# Reading a nanobody interface on an acyl carrier protein

The target is an acyl carrier protein from Campylobacterales, possibly a single domain of it: MEIGEFEKLLKQAGLTKKEFANLTGMNYNSVVNWGTKNTYAQWVEPFLTAYIKAKKYDELIKSVKSAV

The starting binder is a nanobody of 121 residues: DVQLQESGGGSVQAGGSLTLSCTASGLVSRIVMMGWYRQAPGKERELIATILVRGIIVYKDSVQGRFIITRDNTGDNTKSTVTLQMNRLKPEDTAVYYCNTGSSDSDKPTWGQGTRVTVSS

Here is the predicted structure of the unmutated complex.
Amino acid sequence: MEIGEFEKLLKQAGLTKKEFANLTGMNYNSVVNWGTKNTYAQWVEPFLTAYIKAKKYDELIKSVKSAV
Amino acid sequence: DVQLQESGGGSVQAGGSLTLSCTASGLVSRIVMMGWYRQAPGKERELIATILVRGIIVYKDSVQGRFIITRDNTGDNTKSTVTLQMNRLKPEDTAVYYCNTGSSDSDKPTWGQGTRVTVSS
Repeated sequence: MEIGEFEKLLKQAGLTKKEFANLTGMNYNSVVNWGTKNTYAQWVEPFLTAYIKAKKYDELIKSVKSAV
Repeated sequence: DVQLQESGGGSVQAGGSLTLSCTASGLVSRIVMMGWYRQAPGKERELIATILVRGIIVYKDSVQGRFIITRDNTGDNTKSTVTLQMNRLKPEDTAVYYCNTGSSDSDKPTWGQGTRVTVSS
């Protein structure tokens, strides 16, 4: 994962670093240190990519239900 | 460490159904995602279905509505089982299916050994 890609994915997911830490059960300081050290766990990119897709699907379903 | 044991798979005719199972043991409370990828001959491994924390589910578009992924943590705090019900199977679903887990305690995902699924026309 390249520099800044983690933060870009977080923005797309609608998550702060603190929310991401809570969601995944990680220590907040560990998440912050990824950006400082420019190192990321290999599961992070596939996790956020899947989360973003799930959020788009949920938003679509809510939009259909709200149009009633 | 998380250890995976896969089961299910086999050969069916188009339109048939199969159920894959994957049981994770060890530090299952730290699992942030668990699901299946598949790899057909000559193709890259691709995500088919995964369950994220809080029960958030993602499917590959072409299997949405045909495949159902569920996770069962009941009865045993040391095990987590994910089941993939594959319905209305097509020849293009033929592949080796790999269970995959991501854990917040590890930098690398854990992969199963692979389960072959063959769908004949």

The target's site comprises Leu23, Thr24, Trp43, Pro46, Phe47, Ala50, Tyr51, Lys53, Ala54 and Tyr57 in helices, with Gly25, Met26, Ala41 and Gln42 in loops. Both chains are numbered sequentially, without an antibody scheme.

All structures here are models, and every verdict on binding is predicted from them rather than measured. Each candidate carries mutations in the nanobody and is compared with the parent sequence, the best design so far.

## CDR1 and CDR3 around the target's Trp43

What does V32I do in CDR1, where valine rests against the target's Thr24, Trp43 and Phe47? The predicted effect is neutral, so the parent stays. Isoleucine meets the same residues, and binder Gln64 now touches the target's Tyr57. The extra carbon seems to fit without adding much.

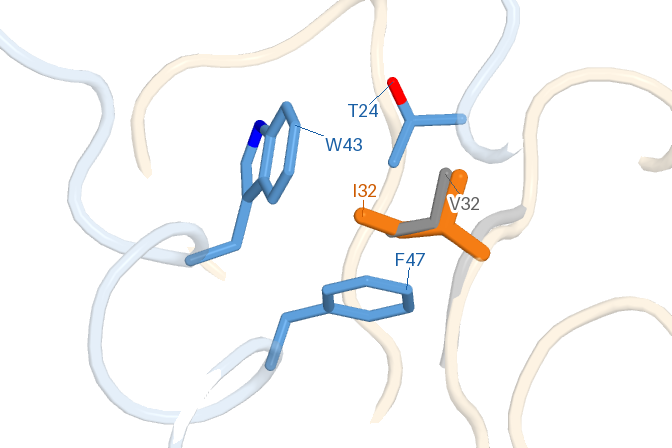
V32I beside the target's Thr24, Trp43 and Phe47, with the old side chain gray, the new one orange and target residues blue. Only one of the repeated predictions is pictured each time, with dashes for its possible hydrogen bonds; only those that persist from model to model count as bonds in the text.

How does M33L fare, given that methionine lies against the target's Trp43, Pro46 and Phe47? It is predicted to destabilize the complex and is dropped. No reliable pose emerges. Leucine is also hydrophobic, but its shorter, branched shape may follow these rings less well than flexible methionine.

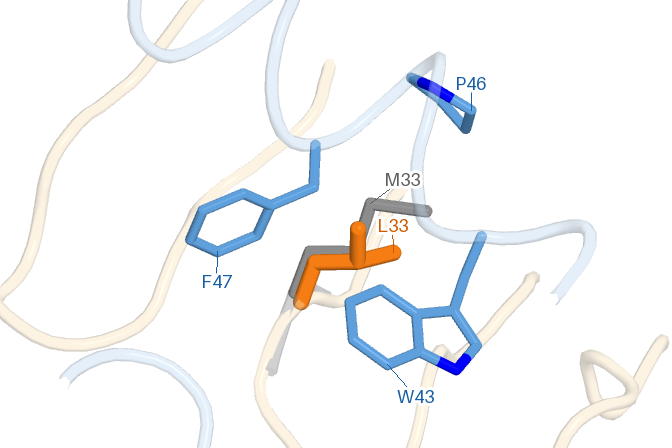
M33L with the target's Trp43, Pro46 and Phe47.

What follows from S104A, which removes the hydroxyl from a CDR3 serine touching the target's Met26? The predicted effect is positive, and this candidate becomes the parent sequence. Alanine only grazes the target's Thr24, Met26 and Trp43. The benefit may come from losing a polar group beside a largely nonpolar surface.

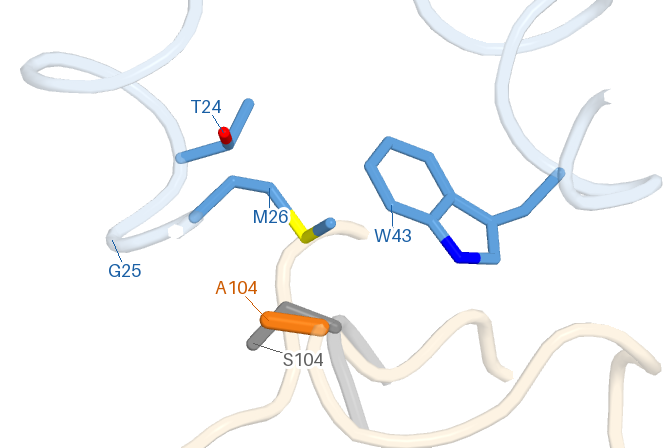
S104A near the target's Thr24, Gly25, Met26 and Trp43.

What happens when V32Q puts an amide where valine meets the target's Thr24, Trp43 and Phe47? The predicted effect is strongly negative, and valine stays. The model cannot place this binder with confidence. Since isoleucine is tolerated, glutamine's polarity or greater length probably suits the aromatic patch poorly.

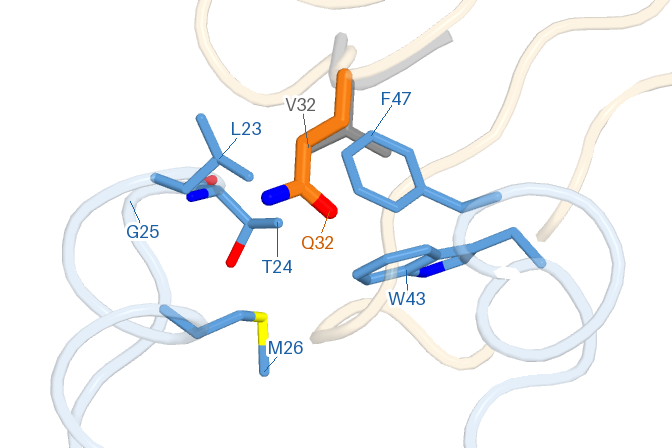
V32Q laid onto the parent's pose, near target residues including Thr24, Trp43 and Phe47.

How does R30K affect CDR1, where arginine hydrogen-bonds to the backbone of the target's Gly25? Predicted stability is essentially unchanged, and the parent is kept. Lysine finds no lasting partner, while binder Gln64 picks up the target's Tyr57. The hydrogen bond may contribute little, or its loss may be offset.

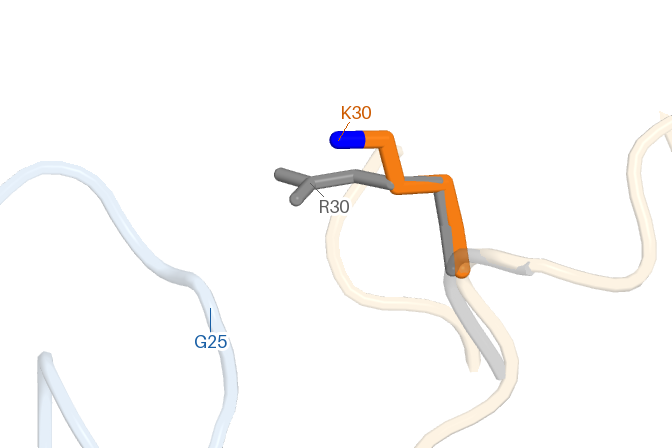
R30K beside the target's Gly25.

What comes of S103D, at a CDR3 serine that makes a backbone hydrogen bond with the target's Trp43? The mutation is predicted to destabilize the complex and is discarded. With no dependable pose, the cause is uncertain, but a carboxylate could be costly to shield from water or could distort the loop.

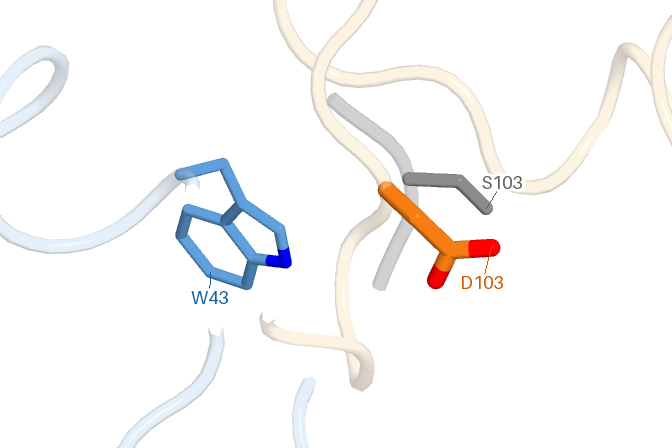
S103D laid onto the parent's pose, beside the target's Trp43.

What does P109F do to a CDR3 position where proline touches the target's Gln42? It is predicted to stabilize the complex greatly and joins S104A in the parent sequence. Phe109 lies against the target's Gln42, Trp43 and Pro46 and makes a backbone hydrogen bond with Gln42, which binder Lys108 now also touches. The broad ring probably buries more nonpolar surface, and replacing proline frees a backbone NH.

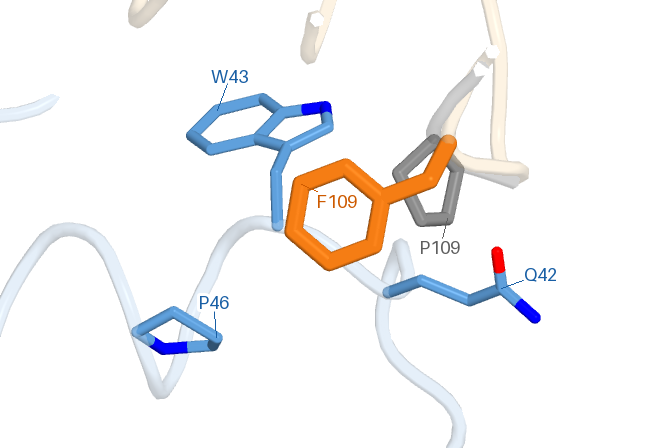
P109F with the target's Gln42, Trp43 and Pro46.

## CDR2 and the other binding loops

What is the effect of G55S, at a CDR2 glycine with no consistent target contact? The prediction hardly moves, and the parent remains. Serine also stays clear of the target, so the loop appears to have room for a small side chain.

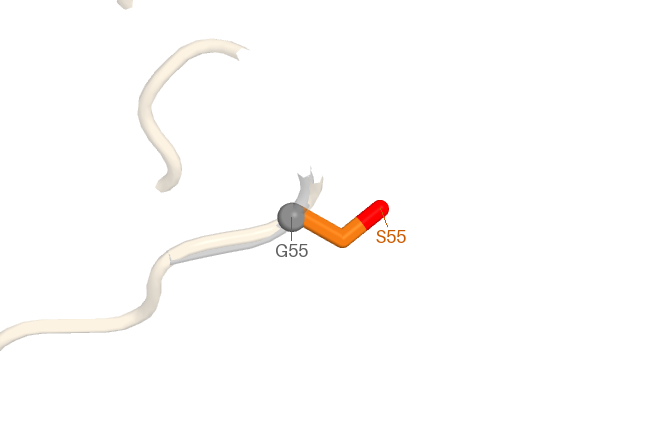
G55S, with no target residue close enough to be drawn.

How does the complex respond to L52N, where leucine spans the target's Phe47, Ala50 and Tyr51? The predicted effect is sharply negative, so leucine is retained. Asparagine keeps only Phe47. Binder Val32 loses that residue, and binder Val53 loses both it and the target's Leu23, although binder Met33 gains contact with the target's Trp43. Leucine probably anchors a hydrophobic cluster that a polar residue of similar size cannot hold together.

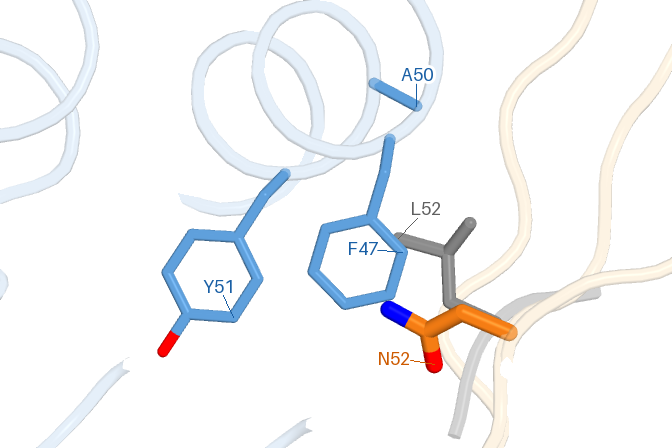
L52N against the target's Phe47, Ala50 and Tyr51.

What does K108L change, given that this CDR3 lysine leans on the target's Gln42? Its predicted effect is negligible, and it is not adopted. Leucine touches the same residue, suggesting that the contact does not depend on charge.

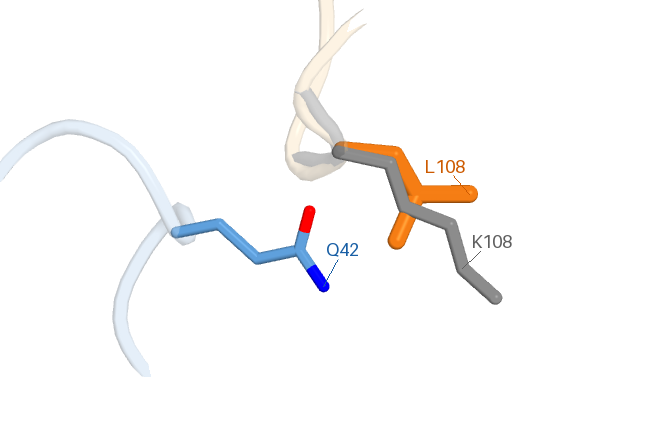
K108L beside the target's Gln42.

How does V32Q behave with Phe109 present, while the parent's valine still meets the target's Thr24, Trp43 and Phe47? It is predicted to destabilize the complex severely and is set aside. Once again there is no trustworthy pose. The added CDR3 packing apparently cannot compensate for glutamine here.

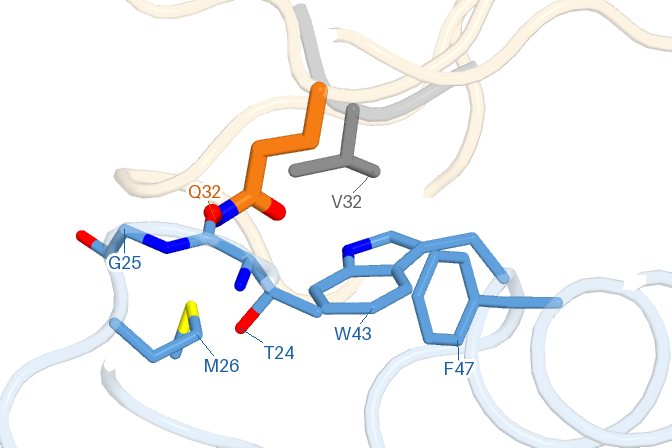
V32Q near target residues including Thr24, Trp43 and Phe47.

## The target's Leu23, Phe47 and their surroundings

What does V53L+G55S do in CDR2, where valine contacts the target's Leu23 and Phe47 and glycine has no steady partner? Together the mutations are predicted to stabilize the complex, and both enter the parent sequence. Leu53 keeps valine's partners, while Ser55 stays off the target. Binder Met33 gains the target's Trp43, and binder Arg54 loses Leu23. Because G55S alone is neutral, a closer fit by leucine is the likelier cause, although V53L is not tested separately.

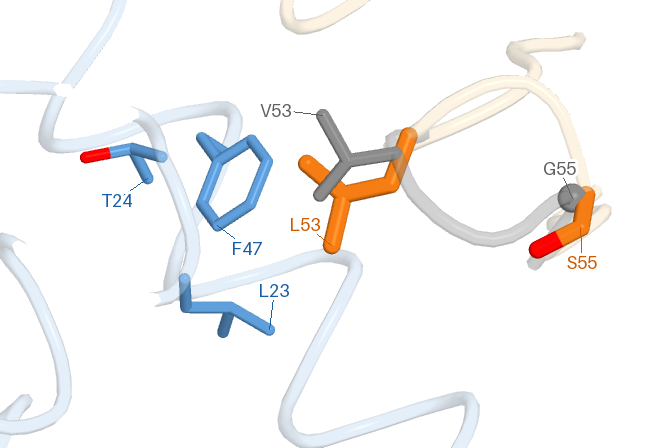
V53L+G55S with the target's Leu23, Thr24 and Phe47.

Where does S55N lead, starting from a serine that makes no lasting target contact? The predicted effect is negative, and serine stays. Asparagine also finds no partner. Binder Arg54 regains the target's Leu23, while binder Asp107 loses the target's Ala41. These contacts do not explain the result.

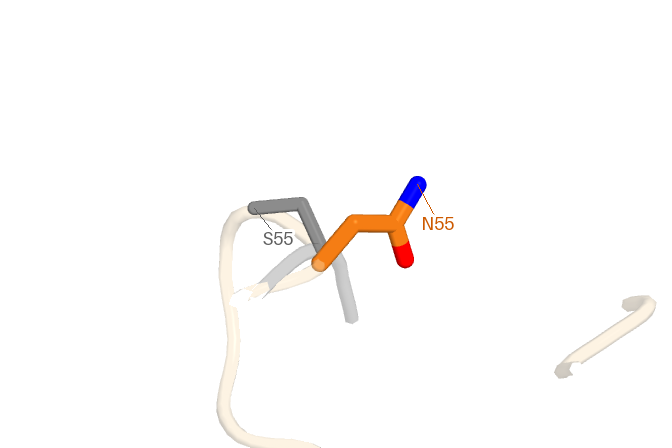
S55N, with no target residue near enough to be shown.

How does L53F+F109L fare, when Leu53 touches the target's Leu23 and Phe47, and Phe109 covers its Gln42, Trp43 and Pro46? The pair is predicted to destabilize the complex greatly and is rejected. Phe53 adds the target's Thr24. Leu109 keeps its other contacts, including the backbone hydrogen bond, but loses Pro46. Crowding at 53, reduced coverage at 109 or both could be responsible, since neither mutation is tested alone.

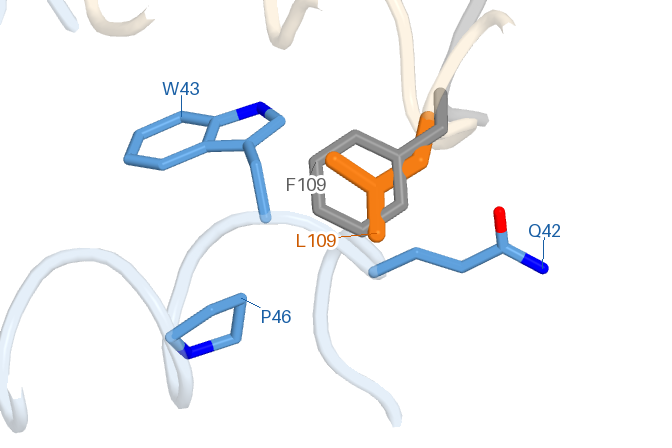
F109L, one mutation of the pair, with the target's Gln42, Trp43 and Pro46.

What results from V32P, which puts a ring in place of the valine against the target's Thr24, Trp43 and Phe47? A large negative effect is predicted, so the parent stands. Proline keeps those partners, and binder Leu53 gains Thr24. However, binder Met33 loses Trp43, binder Ser106 loses its backbone hydrogen bond to it, and binder Asp107 leaves the target's Ala41. Proline's constrained backbone may displace the neighboring loops, so being nonpolar seems insufficient here.

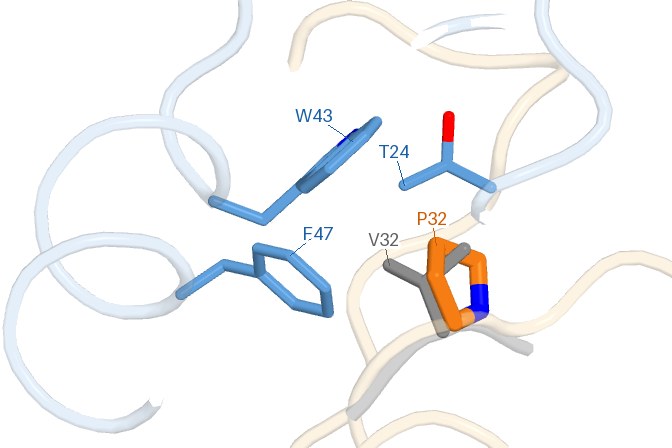
V32P against the target's Thr24, Trp43 and Phe47.

What does L53Q do where leucine sits against the target's Leu23 and Phe47? The predicted effect is strongly negative, and leucine is kept. Glutamine touches both residues and adds a hydrogen bond to the Leu23 backbone, while binder Asp107 loses the target's Ala41. That bond probably fails to repay the cost of burying an amide on a hydrophobic patch.

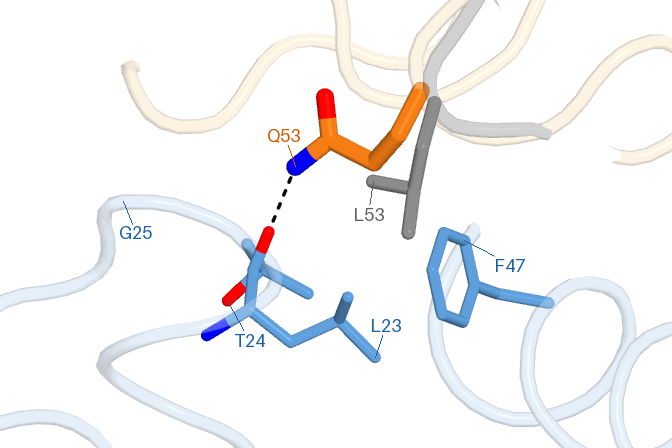
L53Q near the target's Leu23, Thr24, Gly25 and Phe47.

## The whole interface

The best design carries V53L+G55S+S104A+P109F, has a confidently modeled interface, and is predicted to bind far better than the start: DVQLQESGGGSVQAGGSLTLSCTASGLVSRIVMMGWYRQAPGKERELIATILLRSIIVYKDSVQGRFIITRDNTGDNTKSTVTLQMNRLKPEDTAVYYCNTGSADSDKFTWGQGTRVTVSS

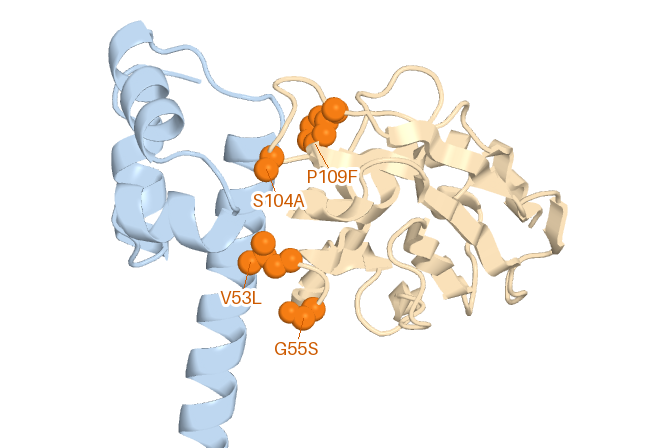
The final complex, with the target pale blue, the binder pale orange and side chains that differ from the start as orange spheres.

The predictions favor nonpolar coverage of the target's Leu23, Trp43, Pro46, Phe47, Ala50 and Tyr51. On the binder, that means valine or isoleucine at 32, methionine at 33, leucine at 52 and probably at 53, and alanine at 104. Phenylalanine at 109, reaching across the target's Gln42, Trp43 and Pro46, gives the largest predicted gain.

Around this core, binder Ser103, Ser106 and Asp107 make backbone hydrogen bonds with the target's Trp43 or Gln42, and binder Asp61 forms a salt bridge with the target's Lys53. Of these, only Ser103 is varied. Binder positions 30 and 108 tolerate the substitutions tried, and 55 accepts glycine or serine.

The predictions disfavor glutamine at 32 or 53, asparagine at 52 or 55, proline at 32, leucine at 33, aspartate at 103 and the L53F+F109L pair. On the hydrophobic patch, they favor a well-fitting nonpolar side chain even over a polar one that adds a hydrogen bond.